# Fitting an antibody around a carrier protein's serine

A serine sits at the start of a short helix, just after an aspartate and just before a patch of methionines. It marks our binding site on bacterial D-alanine--poly(phosphoribitol) ligase subunit 2. Every structure here is computed, and every verdict on binding comes from a prediction rather than an experiment.

Target sequence: MTIETQLISYFKDTLDADVAAGTPLIEQGIIDSMGVMELITFIEQAFGVEFDMDDMTAEKLGTVTAISRLIISKRGEA

Starting antibody Fv: VH: QLQLQESGPGLVKPSETLTLTCTVSGGSISARHTFWVWIRQPPGKGLEWIGHIYYTRRTFKNPSLKSRVTVSVDTSKNQFSLKLNSVAATDTALYYCARIRGGHGGELSVIWGQGTLVTVSS VL: QSALTQPASVSGSPGQSITISCTGTSSDDVLWRYVSWYQQHPGKAPELMIYKVTNRPSGVSDRFSGSKSGNTASLTISGLQAEDEADYYCSSLTLGTHIVFGGGTKLTVL

This is the structural model for those sequences.
């Protein structure tokens, strides 16, 4: 299962939201300030990566594709 | 019903460390989806966020203060704390603890403590 | 320094409507999507009046409404009453990482 597929399943299973890889998550209200913290918790547990303050931007977290790129980058850095 | 109570010194000398504690009653410090927050208000002035800790224990600090700020949790005492190093007269303020809670898409809940005045003076 | 700018004061007469503005300086619109408004009476802790720009918590009068246009969020109080005299702060919780407050607005009811 790809990272993007797992993230799409998270949004459906946890938030009852049907999203595509390019869906603008923040602009459409699919994640908000509280929801982003839940998402980060899921990602760290599911993919074994660690987020920092610099990762908490709309550019890096605004779509499933962007989040997937960030996860891949962090796995390469580990 | 959840309540928050600040405690700590009312007077601190310049260059010392201010330590404040917030005691949580009627709820758990480990409650999910919860931010435990420190905010201050200098006399006659506006609100300033100091820092907070999420229920997962991740901490966040105001960039203008971050080298001086430590926030922490003591689950055995159901408390969270603020340390502010190297205080000056400009740190004189009413200090509040607060709880911000809400899941995705849900109603946001904010509860404030009563506030405790801290004066920095020699 | 606050990244959210509010007028220092506004005033209105009983029964009128007033609007308090909150203008951001950041090009990142995330701040403006999650604006909250707090009311603070003298000697008391702030109280949440509006969250997520337009939402009212349970128990808050429908005389309080929020809106956003471009880089400015607004709090509107209709049917102004004497007890509405207070300080009002806009605030943003940016992606769960930063809390920013505006400088505050003193509302006087004349």
């Amino acid at each position: 299962m790809t990272i993007e597929t797992q993230l799409i399943s998270y949004f459906k299973d946890t938030l009852d939201a049907d999203v595509a890889a390019g869906t603008p998550l923040i602009e459409q209200g699919i994640i908000d300030s509280m929801g982003v913290m839940e998402l980060i918790t899921f990602i760290e547990q599911a993919f074994g990566v660690e987020f920092d303050m610099d990762d908490m931007t709309a550019e890096k977290l605004g779509t499933v594709t962007a989040i997937s790129r960030l996860i891949i980058s962090k796995r390469g850095e580990a | 019903q959840l309540q928050l109570q600040e405690s700590g010194p009312g007077l601190v000398k310049p260059s010392e460390t201010l330590t404040l504690t917030c005691t949580v009653s009627g709820g758990s410090i480990s409650a999910r989806h919860t931010f435990w927050v420190w905010i201050r208000q200098p006399p006659g002035k506006g609100l300033e966020w100091i820092g907070h800790i999420y229920y997962t224990r991740r901490t966040f600090k105001n960039p203008s203060l971050k080298s001086r700020v430590t926030v922490s949790v003591d689950t055995s005492k159901n408390q969270f704390s603020l340390k502010l190093n190297s205080v000056a007269a400009t740190d004189t303020a009413l200090y509040y603890c607060a709880r911000i809670r809400g899941g995705h898409g849900g109603e946001l809940s904010v509860i404030w403590g009563q506030g405790t005045l801290v004066t920095v003076s020699s | 320094q606050s990244a959210l700018t509010q007028p220092a004061s506004v005033s209105g007469s009983p029964g009128q409507s007033i609007t308090i503005s909150c203008t951001g300086t950041s090009s990142d619109d995330v701040l403006w999507r999650y604006v909250s408004w707090y009311q603070q009476h003298p000697g008391k802790a702030p109280e949440l009046m509006i969250y997520k720009v337009t939402n009212r918590p349970s128990g808050v009068s429908d005389r309080f409404s929020g809106s956003k246009s471009g880089n400015t969020a607004s709090l509107t109080i209709s049917g102004l009453q004497a007890e509405d005299e207070a300080d009002y702060y806009c605030s943003s919780l940016t992606l769960g990482t930063h809390i920013v407050f505006g400088g505050g607005t003193k509302l006087t009811v004349l």

Antibody residues are marked HC (heavy chain) or LC (light chain) and numbered sequentially along each chain; unmarked residues belong to the target. Each mutant is compared with the parent, the best design so far, and replaces it only if predicted binding improves.

## The light-chain loops and the Met34 contact

What happens with LC Arg33→Leu and LC Leu95→Ile? Predicted binding is essentially unchanged. The arginine rests against Glu27, which the new leucine only grazes. LC Ile95 keeps the packing on Val36 and Thr57 and adds Ile26, but its backbone hydrogen bond to Ser33 goes, as does the salt bridge from LC Lys52 to Asp32. New nonpolar contact may offset the polar losses.

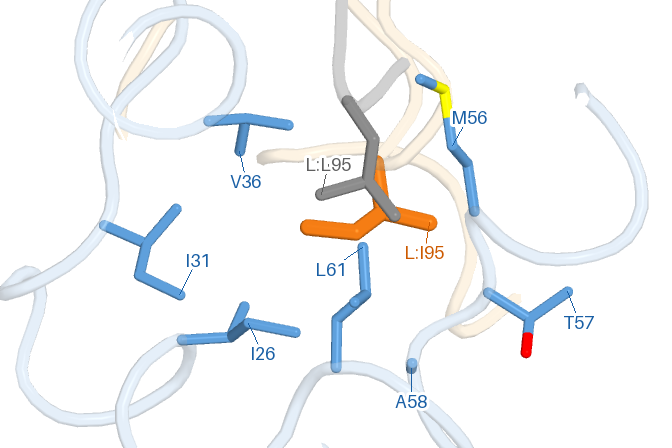
LC Leu95→Ile, with the old side chain in gray, the new one in orange and target residues including Ile26, Val36 and Thr57 in blue. Only one of the repeated predictions is pictured each time, with dashes for its possible hydrogen bonds; a bond that most other predictions lack is treated as absent in the text.

How do HC Leu108→Ile and LC Thr97→Trp fare? Predicted binding is far weaker. In the parent, HC Leu108 brushes Met34 and LC Thr97 lies against Met53 and Met56. Tryptophan may be too bulky there, though the mutant cannot be placed reliably enough to tell.

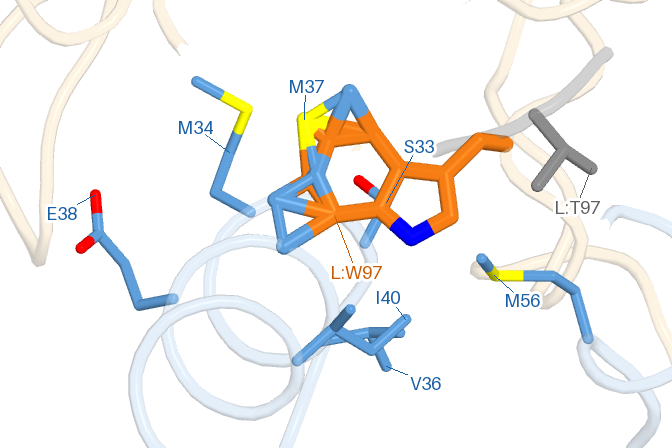
LC Thr97→Trp near target Ser33, Met37 and Met56.

Do HC Arg32→Gly and HC Gly102→Ser make a difference? The calculation sees little either way. The arginine only skims Glu38, so there is little to lose. The serine settles against Met34, while HC His104 lets go of Leu15.

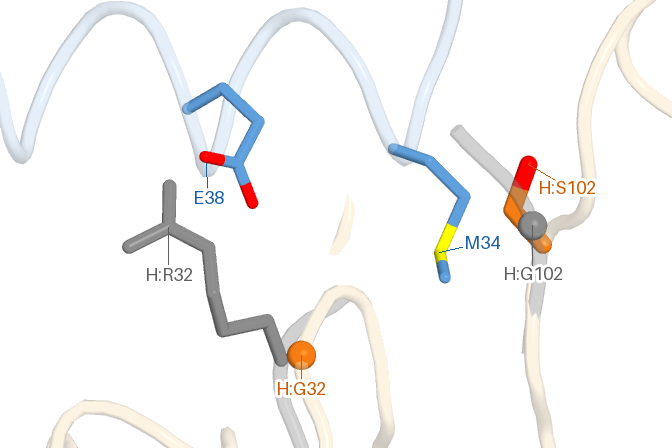
HC Gly102→Ser and HC Arg32→Gly with target Met34 and Glu38.

## From Glu44 across to the Asp32 loop

What about HC Arg58→Asn with HC Gly102→Lys? This pair is expected to reduce affinity sharply. The parent's arginine forms a salt bridge with Glu44 and a hydrogen bond to the Phe51 backbone. Asparagine is neutral and may be too short for either partner, while lysine could crowd Met34. With no trustworthy structure, both remain guesses.

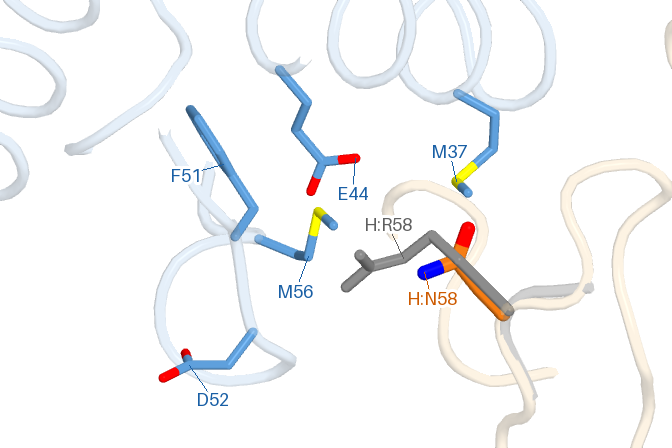
HC Arg58→Asn, laid onto the parent's pose, near target Met37, Glu44 and Phe51.

And HC Arg58→Phe with LC Thr94→Ser? Predicted binding holds level. The ring trades the arginine's polar bonds for packing against Met37, Ile40 and Glu44, and neighboring HC Arg57 takes over the salt bridge, which may compensate. HC Tyr54 and HC Tyr55 lose their hydrogen bonds to Glu38. At LC 94, both residues only graze Ser33.

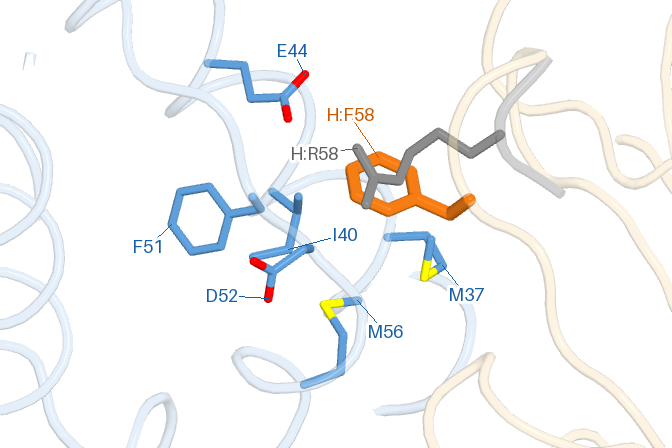
HC Arg58→Phe beside target Met37, Ile40 and Glu44.

What follows from HC Phe60→Leu and LC Tyr34→Ile? Modelled affinity stays about the same. The leucine keeps Met53 but gives up Met37, which HC Arg58 picks up. The isoleucine still leans on Asp32 but lacks the tyrosine's hydrogen bond to the Ile31 backbone, and a new bond joins the LC Thr94 backbone to Ser33. Neither ring seems essential here.

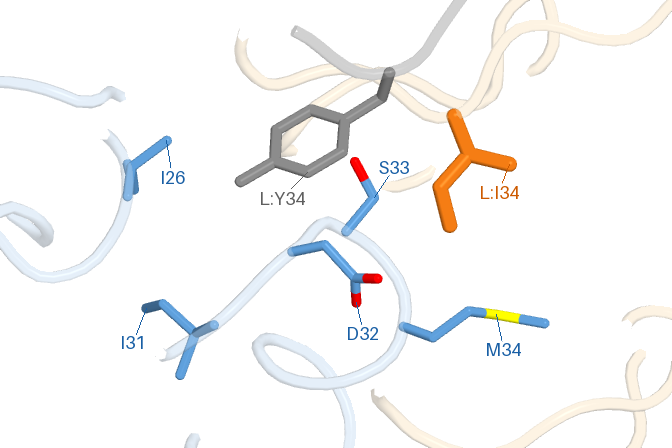
LC Tyr34→Ile beside target Ile31, Asp32 and Ser33.

How does the complex take HC His104→Ile and LC Leu93→Tyr? Predicted binding is reduced, and the bound arrangement becomes uncertain. The parent's histidine nestles against Leu15, Ile30 and Ile31 and hydrogen-bonds to the Ile30 backbone, which an isoleucine side chain cannot do. LC Leu93 touches Ser33 and bonds to it through its backbone, and a tyrosine might be too large there.

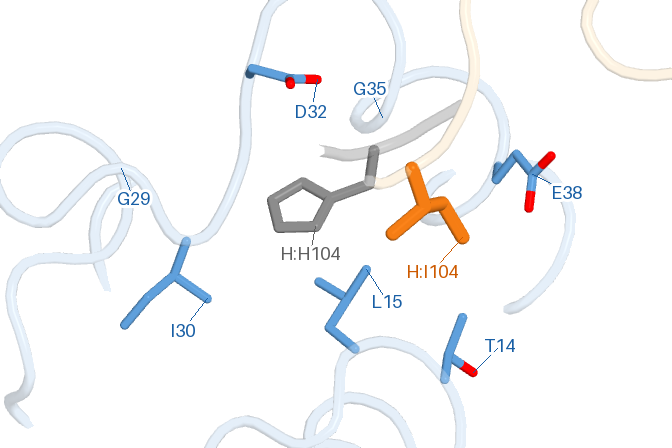
HC His104→Ile near target Leu15, Ile30 and Asp32.

What if the same positions take HC His104→Tyr and LC Leu93→Glu? This time predicted binding is about unchanged. The tyrosine leaves Ile30 and Ile31 to lie along Thr14, Leu15, Met34, Gly35 and Glu38, while the glutamate hydrogen-bonds to Ser33. A polar ring may suit HC 104, although the different light-chain substitutions blur the comparison.

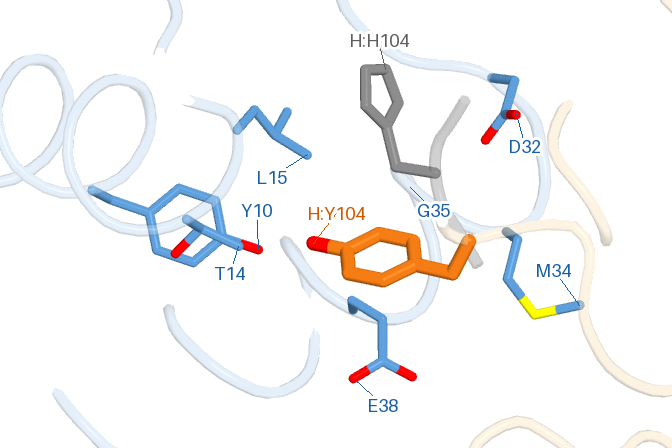
HC His104→Tyr among target Thr14, Leu15, Met34 and Glu38.

## Around Asp32 and Ser33

Where do LC Tyr34→Glu and LC Thr97→Glu lead? Predicted binding is improved, and this mutant becomes the parent. LC Glu34 exchanges the bond to the Ile31 backbone for hydrogen bonds to the side chain and backbone of Ser33. LC Glu97 lies against Ser33 and Met37, where the threonine met Met53 and Met56.

Carboxylates often sit well at the start of a helix, where backbone NH groups lack partners. That may outweigh the like charge of Asp32 close to LC Glu34, but neither substitution can be credited alone.

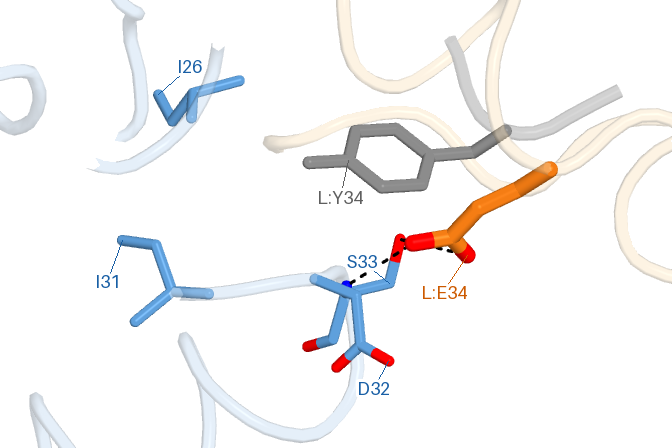
LC Tyr34→Glu next to target Ile31, Asp32 and Ser33.

What do HC Arg101→Lys and LC Glu34→Met do to this new parent? They are expected to enhance affinity, and both are carried forward. The lysine, like the arginine, scarcely reaches target Met34. The new methionine gives up the hydrogen bonds to Ser33 but still covers it and Asp32, plausibly relieving repulsion between the acids. LC Val30 also closes in on Asp32 and Ser33, and HC Leu108 on target Met34.

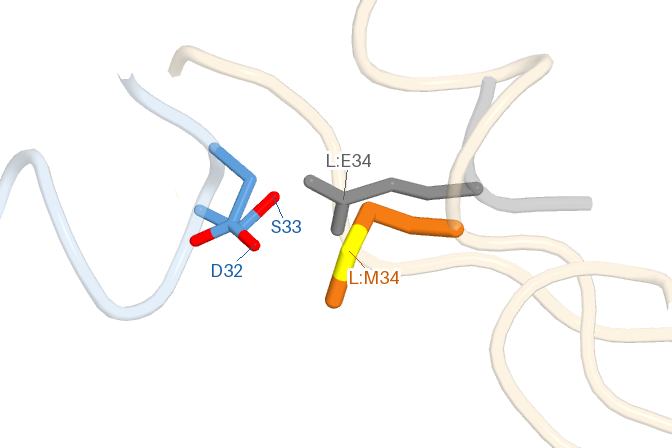
LC Glu34→Met against target Asp32 and Ser33.

## The methionine patch and CDR-L3

What is the effect of HC Tyr54→Phe and LC Thr94→Val? The calculation strongly disfavors them. Each removes a hydroxyl. The phenylalanine contacts Met34, Met37 and Glu38 but loses the tyrosine's hydrogen bond to Glu38, and the valine loses the threonine's backbone bond to Ser33. HC Phe60 also slips off Met53 and HC Leu108 off Met34, so the cost may be spread across the interface.

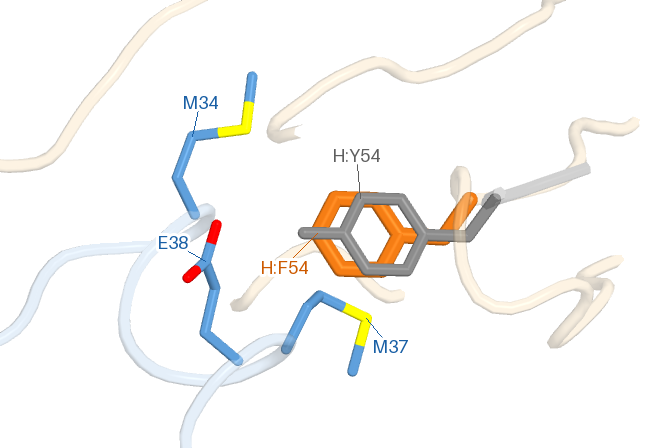
HC Tyr54→Phe with target Met34, Met37 and Glu38.

How about HC Tyr54→Arg with HC Thr56→Ser? Predicted binding is much weaker, with no dependable model of the complex. Arginine could in principle pair with Glu38, but it may be a poor replacement for a ring lying on Met37. The parent's threonine makes only glancing contact with Thr41, though it could matter for loop shape.

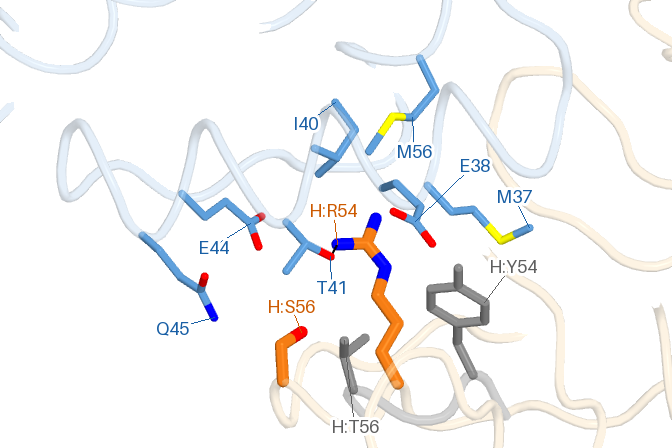
HC Tyr54→Arg and HC Thr56→Ser near target Met37, Glu38 and Thr41.

What comes of HC Phe60→Arg and HC Gly102→Leu? They are predicted to destabilize the complex greatly, leaving its geometry unresolved. In this parent the phenylalanine sits among Met37, Met53 and Met56, greasy surroundings that accepted leucine earlier but probably resist a charge. Leucine at HC 102, beside Met34, may also need more room than serine did.

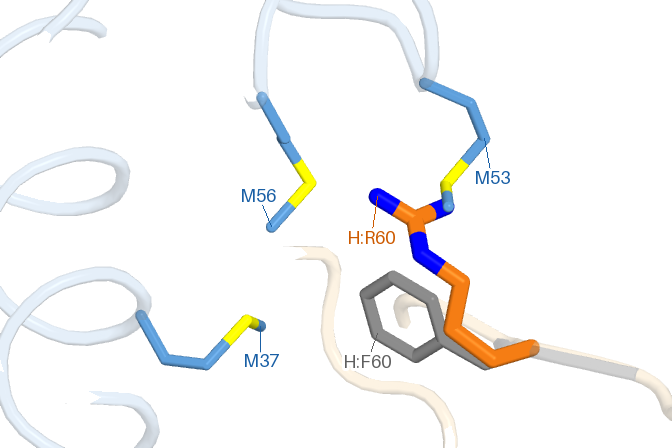
HC Phe60→Arg, laid onto the parent's pose, among target Met37, Met53 and Met56.

How does the design respond to HC Phe35→Thr and LC Gly96→Pro? Computed affinity falls steeply. The phenylalanine covers Met34 and Met37, whereas the threonine makes no lasting contact. Proline meets Met56 more fully than glycine did, but LC Leu93 and LC Thr94 lose their backbone bonds to Ser33, suggesting that it distorts the loop.

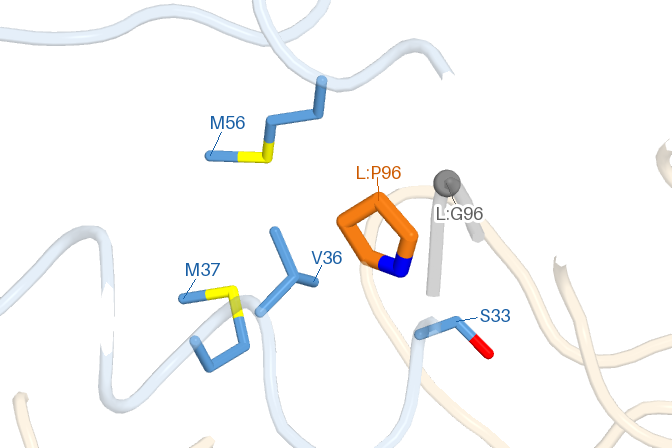
LC Gly96→Pro near target Ser33, Met37 and Met56.

What happens with LC Met34→Leu and LC Leu95→Tyr? Predicted binding is greatly reduced, and no convincing placement emerges. LC Leu95 fits among Ile26, Val36, Met56, Thr57 and Ala58, a hollow that took isoleucine but may be too tight for tyrosine. Losing the methionine's fit over Asp32 and Ser33 could contribute, although an earlier parent tolerated isoleucine at LC 34.

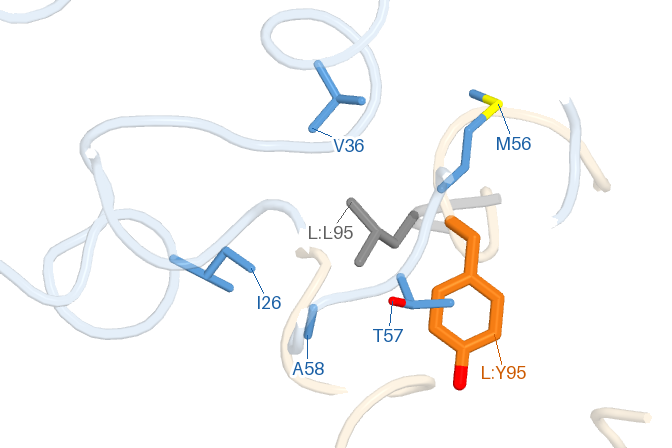
LC Leu95→Tyr among target Ile26, Val36, Met56, Thr57 and Ala58.

## The Glu44 edge and CDR-H3

Does pairing HC Thr56→Ser with HC Arg58→Asn change the picture? Predicted binding is far weaker than the parent's, and the structure is again uncertain. The threonine is marginal to Thr41, while the arginine engages Met37, Glu44 and the Phe51 backbone. That makes asparagine the likelier cause, but each substitution has appeared in another disfavored mutant, and neither alone.

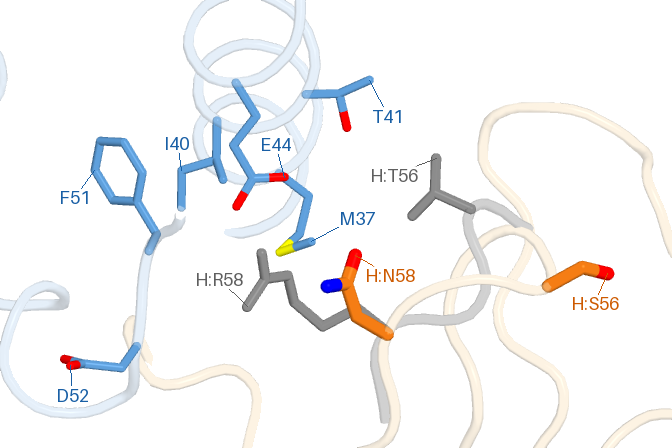
HC Arg58→Asn and HC Thr56→Ser near target Thr41, Glu44 and Phe51.

What about HC Arg58→Lys with HC Gly103→Thr? Predicted binding is stronger, and both are kept. Lysine leaves Met37 but preserves the Glu44 salt bridge and the bond to the Phe51 backbone. The threonine lightly touches Met34 and Glu38, where glycine had no consistent contact.

Next door, HC His104 gains packing on Leu15 and Ile31 and a bond to the Ile30 backbone, so the threonine may help position the loop. HC His33, HC Tyr54 and HC Tyr55 all lose hydrogen bonds to Glu38, which suggests those bonds are dispensable.

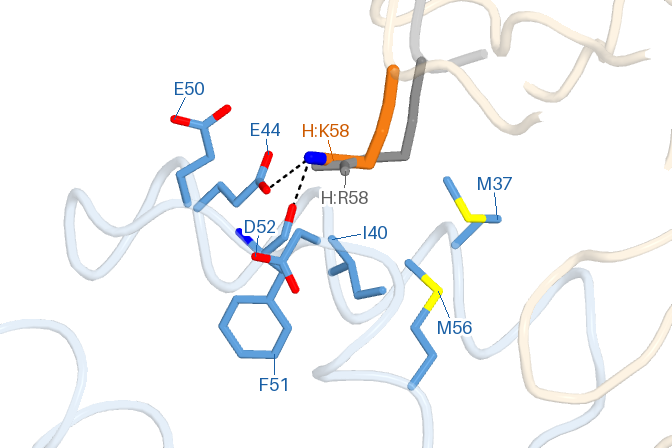
HC Arg58→Lys with target Met37, Glu44 and Phe51.

## The interface as a whole

That last mutant is the best of the series, with predicted binding far stronger than the starting design's and a confidently modelled interface. It carries HC Arg58→Lys, HC Arg101→Lys, HC Gly103→Thr, LC Tyr34→Met and LC Thr97→Glu.

Its sequence: VH: QLQLQESGPGLVKPSETLTLTCTVSGGSISARHTFWVWIRQPPGKGLEWIGHIYYTRKTFKNPSLKSRVTVSVDTSKNQFSLKLNSVAATDTALYYCARIKGTHGGELSVIWGQGTLVTVSS VL: QSALTQPASVSGSPGQSITISCTGTSSDDVLWRMVSWYQQHPGKAPELMIYKVTNRPSGVSDRFSGSKSGNTASLTISGLQAEDEADYYCSSLTLGEHIVFGGGTKLTVL

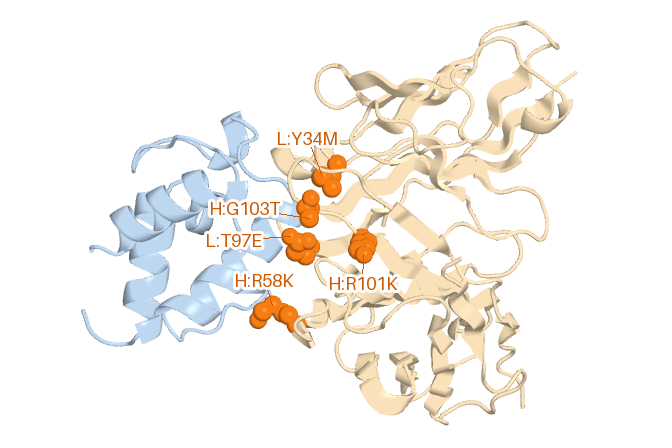
The final complex, with the target in pale blue, the antibody in pale orange and side chains that differ from the start as orange spheres.

The predictions favor hydrophobic cover for the target's methionines: aromatic rings at HC 35 and HC 54, and phenylalanine or leucine at HC 60. A leucine-sized side chain suits LC 95, beside Ile26 and Thr57.

Around Asp32 and Ser33, they favor methionine at LC 34, glutamate at LC 97, a salt bridge from LC Lys52 and a CDR-L3 backbone able to hydrogen-bond to the serine. At the edges, a long, positive side chain at HC 58 reaches Glu44 and the Phe51 backbone, though phenylalanine is tolerated when a neighbor supplies the charge. A polar ring suits HC 104, where histidine engages the loop from Ile30 to Asp32.

Because substitutions came in pairs, the warnings are inferences. The calculations argue against charge at HC 54 or HC 60, short polar residues at HC 35 or HC 58, large side chains at HC 102, bulky rings or proline in CDR-L3, and removing the hydroxyls of HC Tyr54 and LC Thr94 together.